The target is a glyoxalase from Bacteroidota.

Target sequence: MELQVQSLRTFIGSSDYALSRAFYSELGFREHAVSEKMSIFQRDGHVFFLQDYYVKDWLENTMLLIEVNDAALWFRHLTELGIAQKYTGVKLLPLAQEDWADVCRVIGPAGELLHLPNSETGSFYIMGSAYDT

Starting binder sequence: MTPEDREIDEIRGEFVRVFGPRLDKIFAGEAEATPADRRMFALRTALAAVPDEDRALKRERGRELKAEIDKFR

Modelled complex:
Amino acid sequence: MELQVQSLRTFIGSSDYALSRAFYSELGFREHAVSEKMSIFQRDGHVFFLQDYYVKDWLENTMLLIEVNDAALWFRHLTELGIAQKYTGVKLLPLAQEDWADVCRVIGPAGELLHLPNSETGSFYIMGSAYDT
Amino acid sequence: MTPEDREIDEIRGEFVRVFGPRLDKIFAGEAEATPADRRMFALRTALAAVPDEDRALKRERGRELKAEIDKFR
């Protein structure tokens, strides 16, 4: 019998649960509330959990890699939404144009860091490419 | 909205009412999760993970979740 992994999902805490719920909904994730203190967020079959639970050290070191079709398009979209003005603590960093990909970076309301790189060159493959070049 | 979509929405609501309070206690460390608790949460998560276009799989996951909820009552 082979050892199998059926899924890999993460839990993200929040310092202001209502604010974080609104933020991730604005990013286009569909919320499925499962209790008063937890929701499942989903987009395109990708799932994470948001909890009304806060540990500063965990969140300041939490990063998500969210591969997108077009990082520049995402950056313009979030800029037009005013994401950084709507949600306390949220920061939209300048669009990064690196050798391997464009990367849109967002700091979430609880301090988590989101990387939204172009998937066209593959952030997964980019690690191998950096190794080869 | 189809009758099947409404049935799935009803199952989602039932999950919150039946299991939501217990889920919160488990994650707060106030109760220990049993194998049945773990299966309940896993089935709910599996339903949430179904792509919107895969309606057949969504129905299947919904039926599985409903059956588990019914055992919990």

All structures and changes in binding described here were predicted, not measured.

## Trial 1: D24G, F27L, R44W

With D24G, F27L and R44W, predicted affinity was far lower. In the starting binder, D24 hydrogen-bonded to target S35 and lay against K37, F27 rested on target F11 and M38, and R44 hydrogen-bonded to target H32 and touched V34. The variant could not be placed reliably, leaving each edit's share unknown, and the starting binder remained the reference.

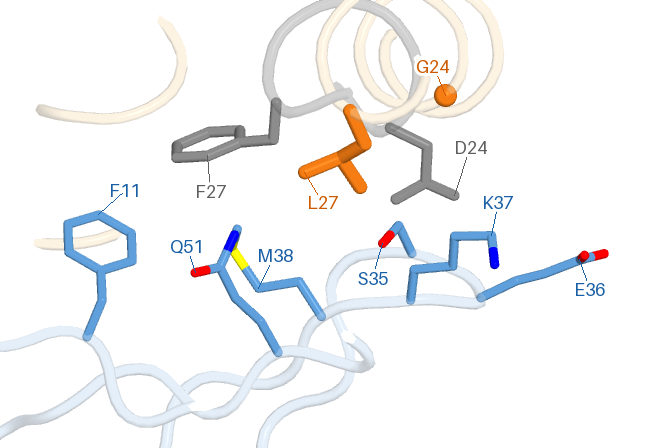
F27L and D24G, overlaid on the earlier pose near target F11, S35, K37 and M38, with old side chains gray, new ones orange and target residues blue. In every panel, a dashed line is a polar contact in that particular model; only those that persist from model to model count as bonds in the text.

## Trial 2: V16I, A42E, T45I

Together, V16I, A42E and T45I were predicted to be beneficial. On helix 1, I16 added target A33 to valine's contact with V34. On helix 2, E42 formed a salt bridge with target R9 where alanine had made no steady contact, and I45 reached target I40 while keeping R9 and F49. Charge pairing and fuller nonpolar packing plausibly outweighed the loss of binder R44's hydrogen bond to target H32. This became the reference.

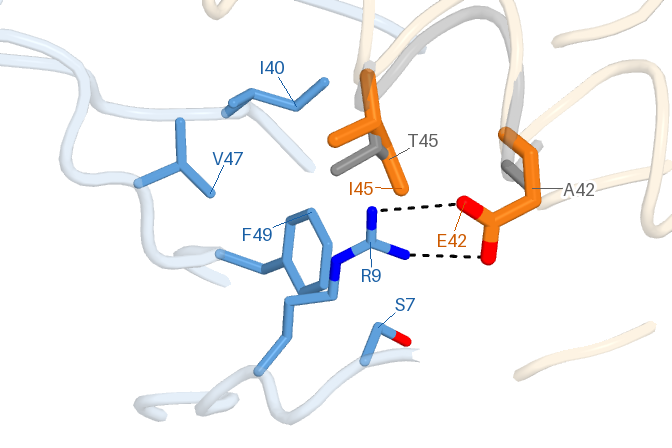
T45I and A42E beside target R9, I40 and F49.

## Trial 3: I16D

I16D alone sharply decreased predicted affinity, and no dependable pose emerged. Isoleucine had covered target A33 and V34, a nonpolar spot where aspartate would probably shed water with nothing to offset its charge.

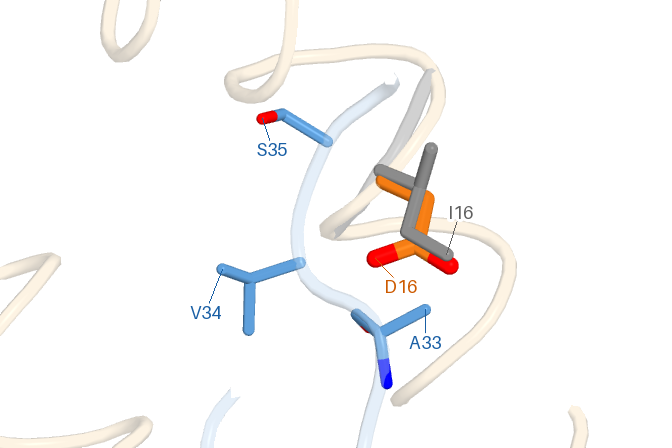
I16D beside target A33, V34 and S35.

## Trial 4: G20V

G20V was predicted to be strongly deleterious. Binder G20, in helix 1, only grazed target V34 and S35. The variant's placement was uncertain, but a branched side chain may not fit where the helix passes so close.

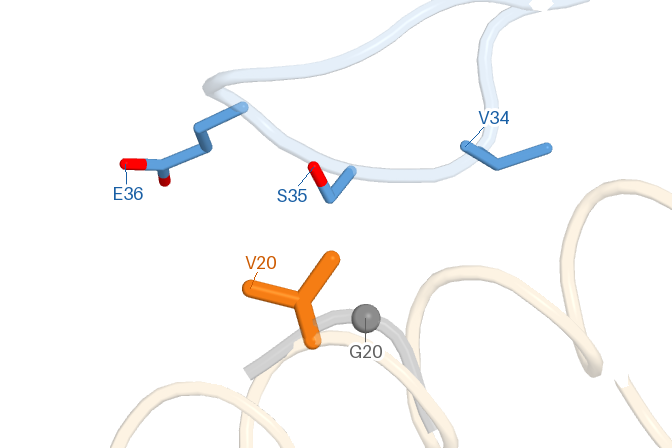
G20V, overlaid on the earlier pose near target V34, S35 and E36.

## Trial 5: I16T

I16T was predicted to be about neutral, so I16 stayed. Threonine kept the contact with target V34 and traded packing on A33 for a hydrogen bond to its backbone. Uncharged and branched like valine and isoleucine, it apparently suited the site where aspartate had not.

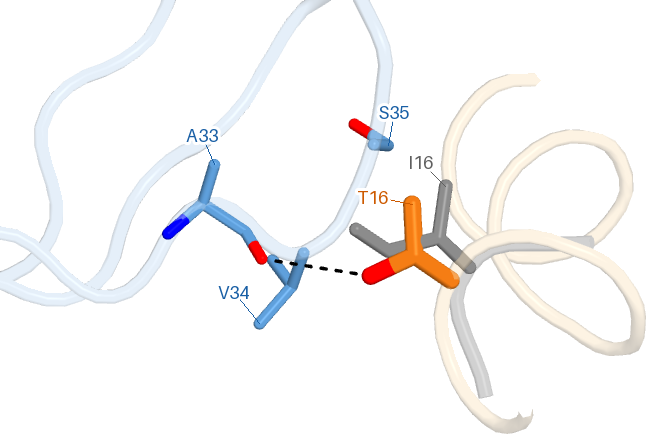
I16T beside target A33, V34 and S35.

## Trial 6: D24S, E42Q, A48Q

Predicted affinity fell steeply with D24S, E42Q and A48Q, and the pose became unreliable. Serine shortened the side chain bonded to target S35, Q42 removed the charge paired with target R9, and Q48 added bulk where alanine fitted against target H32 and I40. Any of these could have mattered.

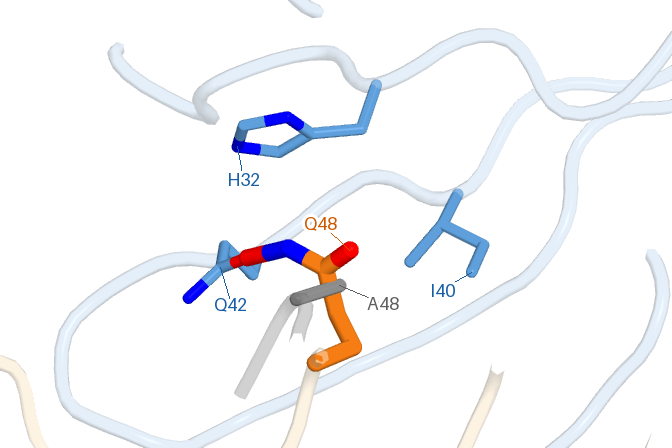
A48Q beside target H32, I40 and Q42.

## Trial 7: D24N, F27P, R44D

The combination of D24N, F27P and R44D gave much lower predicted affinity, with no trustworthy pose. It neutralized the partner of target S35, removed the ring on target F11 and M38, and put a short acid by target V34. Proline may also have distorted helix 1.

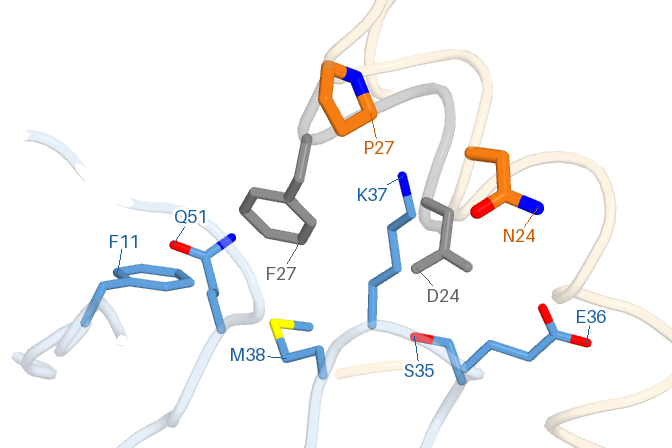
D24N and F27P, overlaid on the earlier pose near target F11, S35, K37 and M38.

## Trial 8: L23V, F27L, R44Y

L23V, F27L and R44Y were predicted to be highly deleterious as a set. Binder L23 and R44 had both leaned on target V34, and F27 on target F11 and M38. Smaller side chains on helix 1 may have left gaps, though the model settled on no clear arrangement to show this.

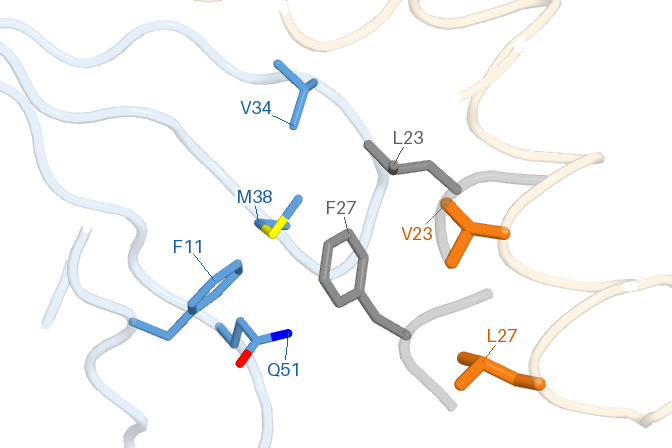
F27L and L23V, overlaid on the earlier pose near target F11, V34 and M38.

## Trial 9: R44K

For R44K, predicted affinity was lower. Lysine kept both the positive charge and the contact with target V34, and added a hydrogen bond to the backbone of target A33. The contacts did not explain the decrease: an extra hydrogen bond need not mean a better design.

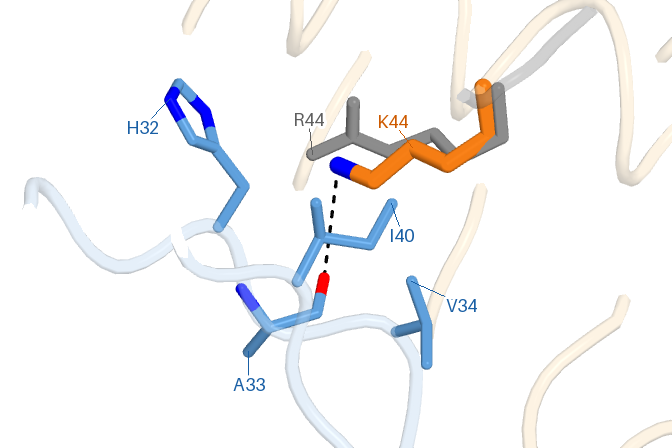
R44K beside target H32, A33, V34 and I40.

## Trial 10: F15K, A49L, V50A

F15K, A49L and V50A greatly decreased predicted affinity and left the pose unresolved. Binder F15 had packed against target V34, whereas A49 only brushed target Q42 and V50 had no steady contact. Swapping a ring for a charge beside the nonpolar valine was a plausible cause, but was not tested alone.

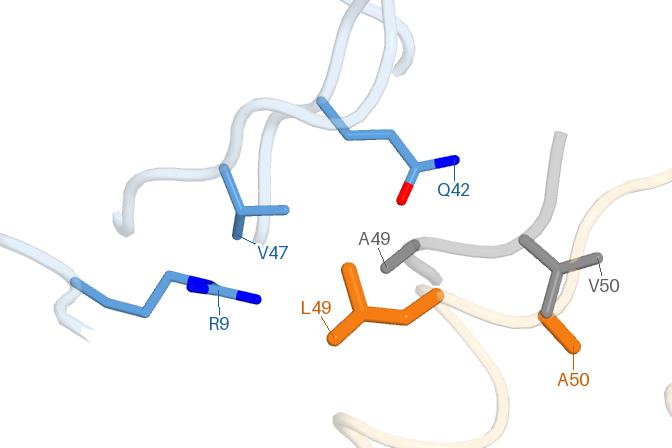
A49L and V50A near target R9, Q42 and V47.

## Trial 11: F15K, I16M, A48F

With F15K, I16M and A48F, predicted affinity dropped heavily, and no credible pose was found. The first two altered the cover over target V34, bringing in a charge and a flexible chain. The third may have crowded target H32 and I40, which alanine's methyl group already reached.

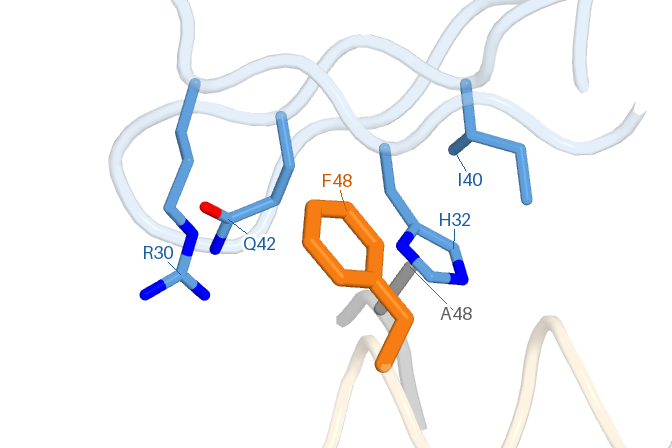
A48F beside target R30, H32, I40 and Q42.

## Trial 12: L23A, D24E, A36D

Predicted affinity was far lower for L23A, D24E and A36D. Alanine cut back the leucine on target V34, and glutamate lengthened the side chain at target S35 and K37. Binder A36 had made no steady target contact. Without a reliable pose, the cause stayed open.

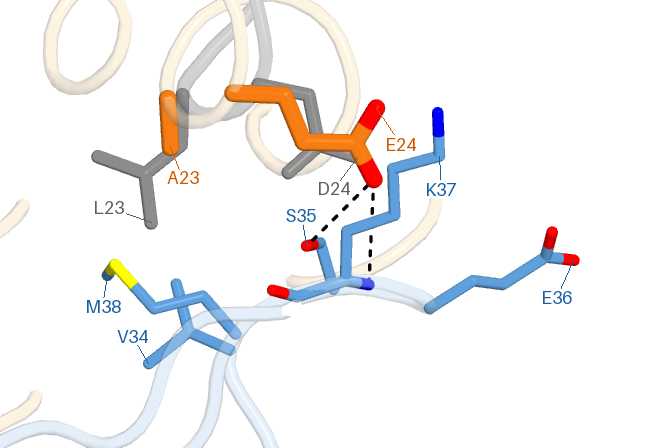
D24E and L23A near target V34, S35, K37 and M38.

## Trial 13: L23A, F41L, R44I

L23A, F41L and R44I were predicted to be deleterious. A23 only skimmed target V34 and M38, L41 lost phenylalanine's contacts with target M38 and F49, and I44 packed on target I40 instead of V34. Binder I16 also lost contact with V34. Thinner coverage of this nonpolar surface probably accounted for the decline.

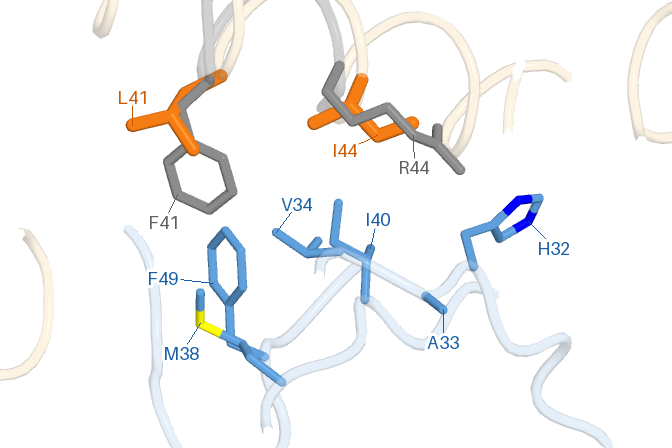
R44I and F41L near target V34, M38, I40 and F49.

## Trial 14: F15M, D24Y, R44N

F15M, D24Y and R44N produced a large decrease in predicted affinity. Binder positions 15 and 44 had both packed on target V34, and tyrosine put a bulky ring where a small acid bonded to target S35. The pose was too uncertain to reveal new contacts.

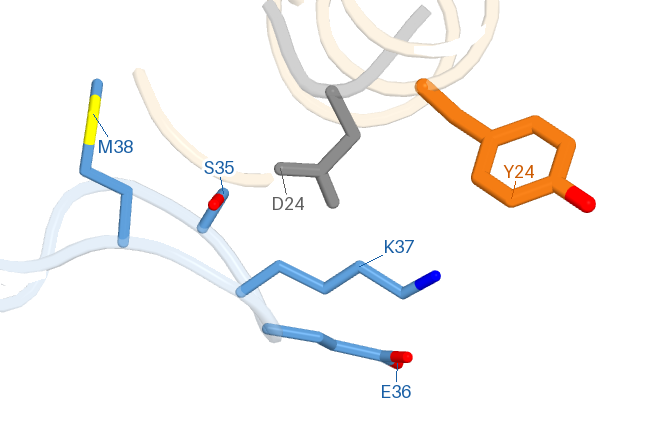
D24Y, overlaid on the earlier pose near target S35, E36 and K37.

## Trial 15: F15K, D24L, A48F

F15K, D24L and A48F were predicted to be severely deleterious, with no convincing pose. Leucine's side chain could not replace aspartate's hydrogen bond to target S35. However, the charge by target V34 and the ring by target H32 and I40 had both accompanied a large drop in trial 11, so D24L could not be singled out.

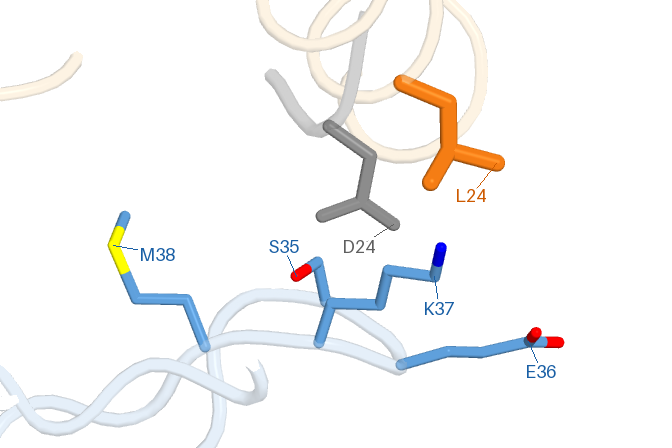
D24L, overlaid on the earlier pose near target S35, E36 and K37.

## Trial 16: R12P

R12P increased predicted affinity and was carried into the reference. Neither residue at this helix 1 position made steady target contact, so the contacts offered no explanation. Binder R12 had sat near target R30 in the starting design, and removing its charge may have eased some repulsion.

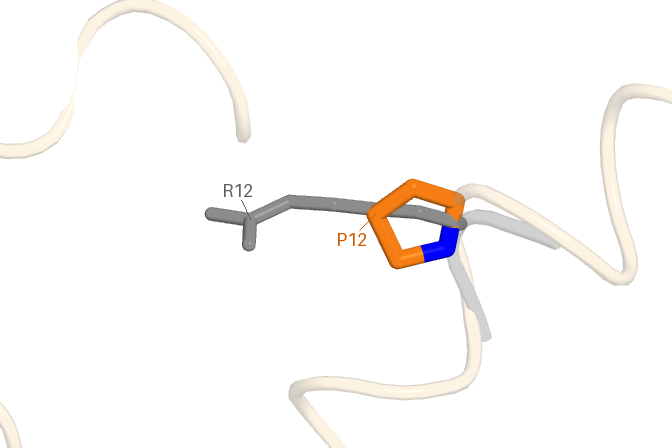
R12P, with no target residue close enough to draw.

## Trial 17: D9E, R38G, K58L

Predicted affinity was higher with D9E, R38G and K58L, and all three joined the reference. None of these binder positions touched the target steadily before or after. K58, in helix 3, had been near target R30 at the start, so reduced positive charge might have helped, but no edit was isolated.

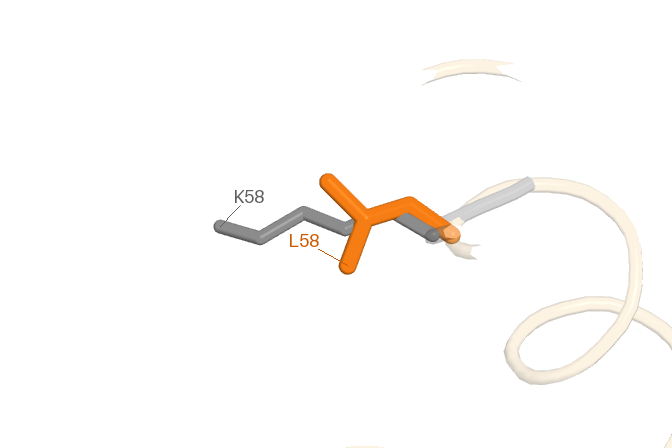
K58L, with no target residue close enough to draw.

## Trial 18: D24N, E42I, I45Q

D24N, E42I and I45Q lowered predicted affinity drastically, leaving no dependable pose. They removed the acids facing target S35 and R9 and put a polar amide where isoleucine had packed on target R9, I40 and F49. Both charge pairing and nonpolar packing probably suffered.

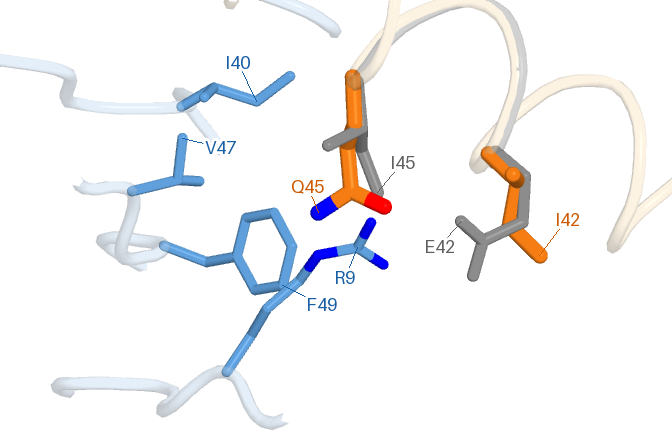
I45Q and E42I, overlaid on the earlier pose near target R9, I40 and F49.

## Trial 19: D24E, I45A, E53D

With D24E, I45A and E53D, predicted affinity was much lower. E24 kept the hydrogen bond to target S35 and added bonds to the backbone of E36 and K37, but brought its charge near the acidic E36. A45 lost target I40, and binder position 53 stayed out of contact. Binder F41 gained target F11, while A48 lost its backbone hydrogen bond to target H32. Repulsion and poorer packing may have outweighed the new contacts.

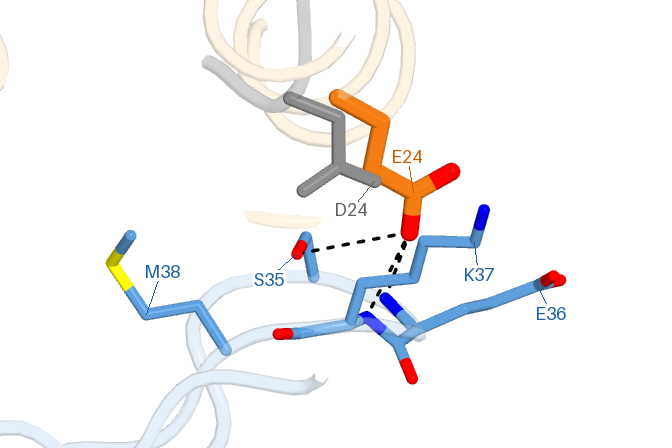
D24E beside target S35, E36, K37 and M38.

## Final design

The best design came from trial 17 and carried D9E, R12P, V16I, R38G, A42E, T45I and K58L. Its interface was confidently modelled, and its predicted affinity was far higher than the starting binder's.

Final binder sequence: MTPEDREIEEIPGEFIRVFGPRLDKIFAGEAEATPADGRMFELRIALAAVPDEDRALLRERGRELKAEIDKFR

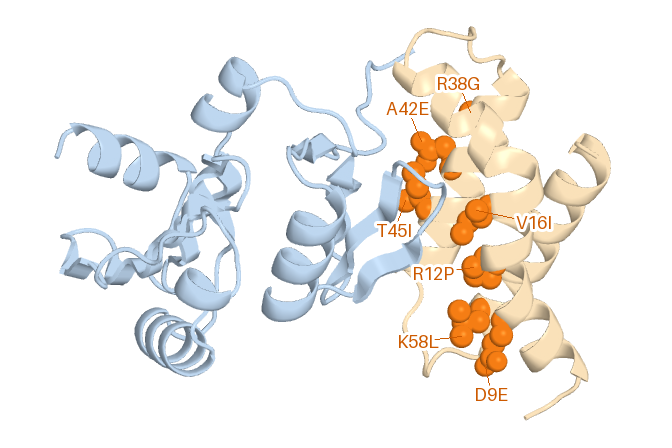
The final complex, with the target pale blue, the binder pale orange and side chains that differ from the start as orange spheres.

## What the target wants

The predictions favored nonpolar cover over the target's strands and the adjoining loop. Binder F15, I16, L23 and R44 surrounded target V34, with position 16 also accepting threonine and arginine preferred to lysine at 44. Aromatic F27 and F41 covered target F11, M38 and F49, and I45 packed on target R9, I40 and F49. Small residues were favored at binder G20 and at A48, against target H32 and I40.

Acids supplied the polar anchors: binder D24 to target S35, E42 to target R9, and D52 to target R30. Removing positive charges outside the contact surface also accompanied predicted gains.

The predictions argued most directly against aspartate at binder position 16 and valine at 20. They also disfavored shrinking the nonpolar contacts, enlarging A48, or replacing D24 or E42, although that evidence came only from combined edits.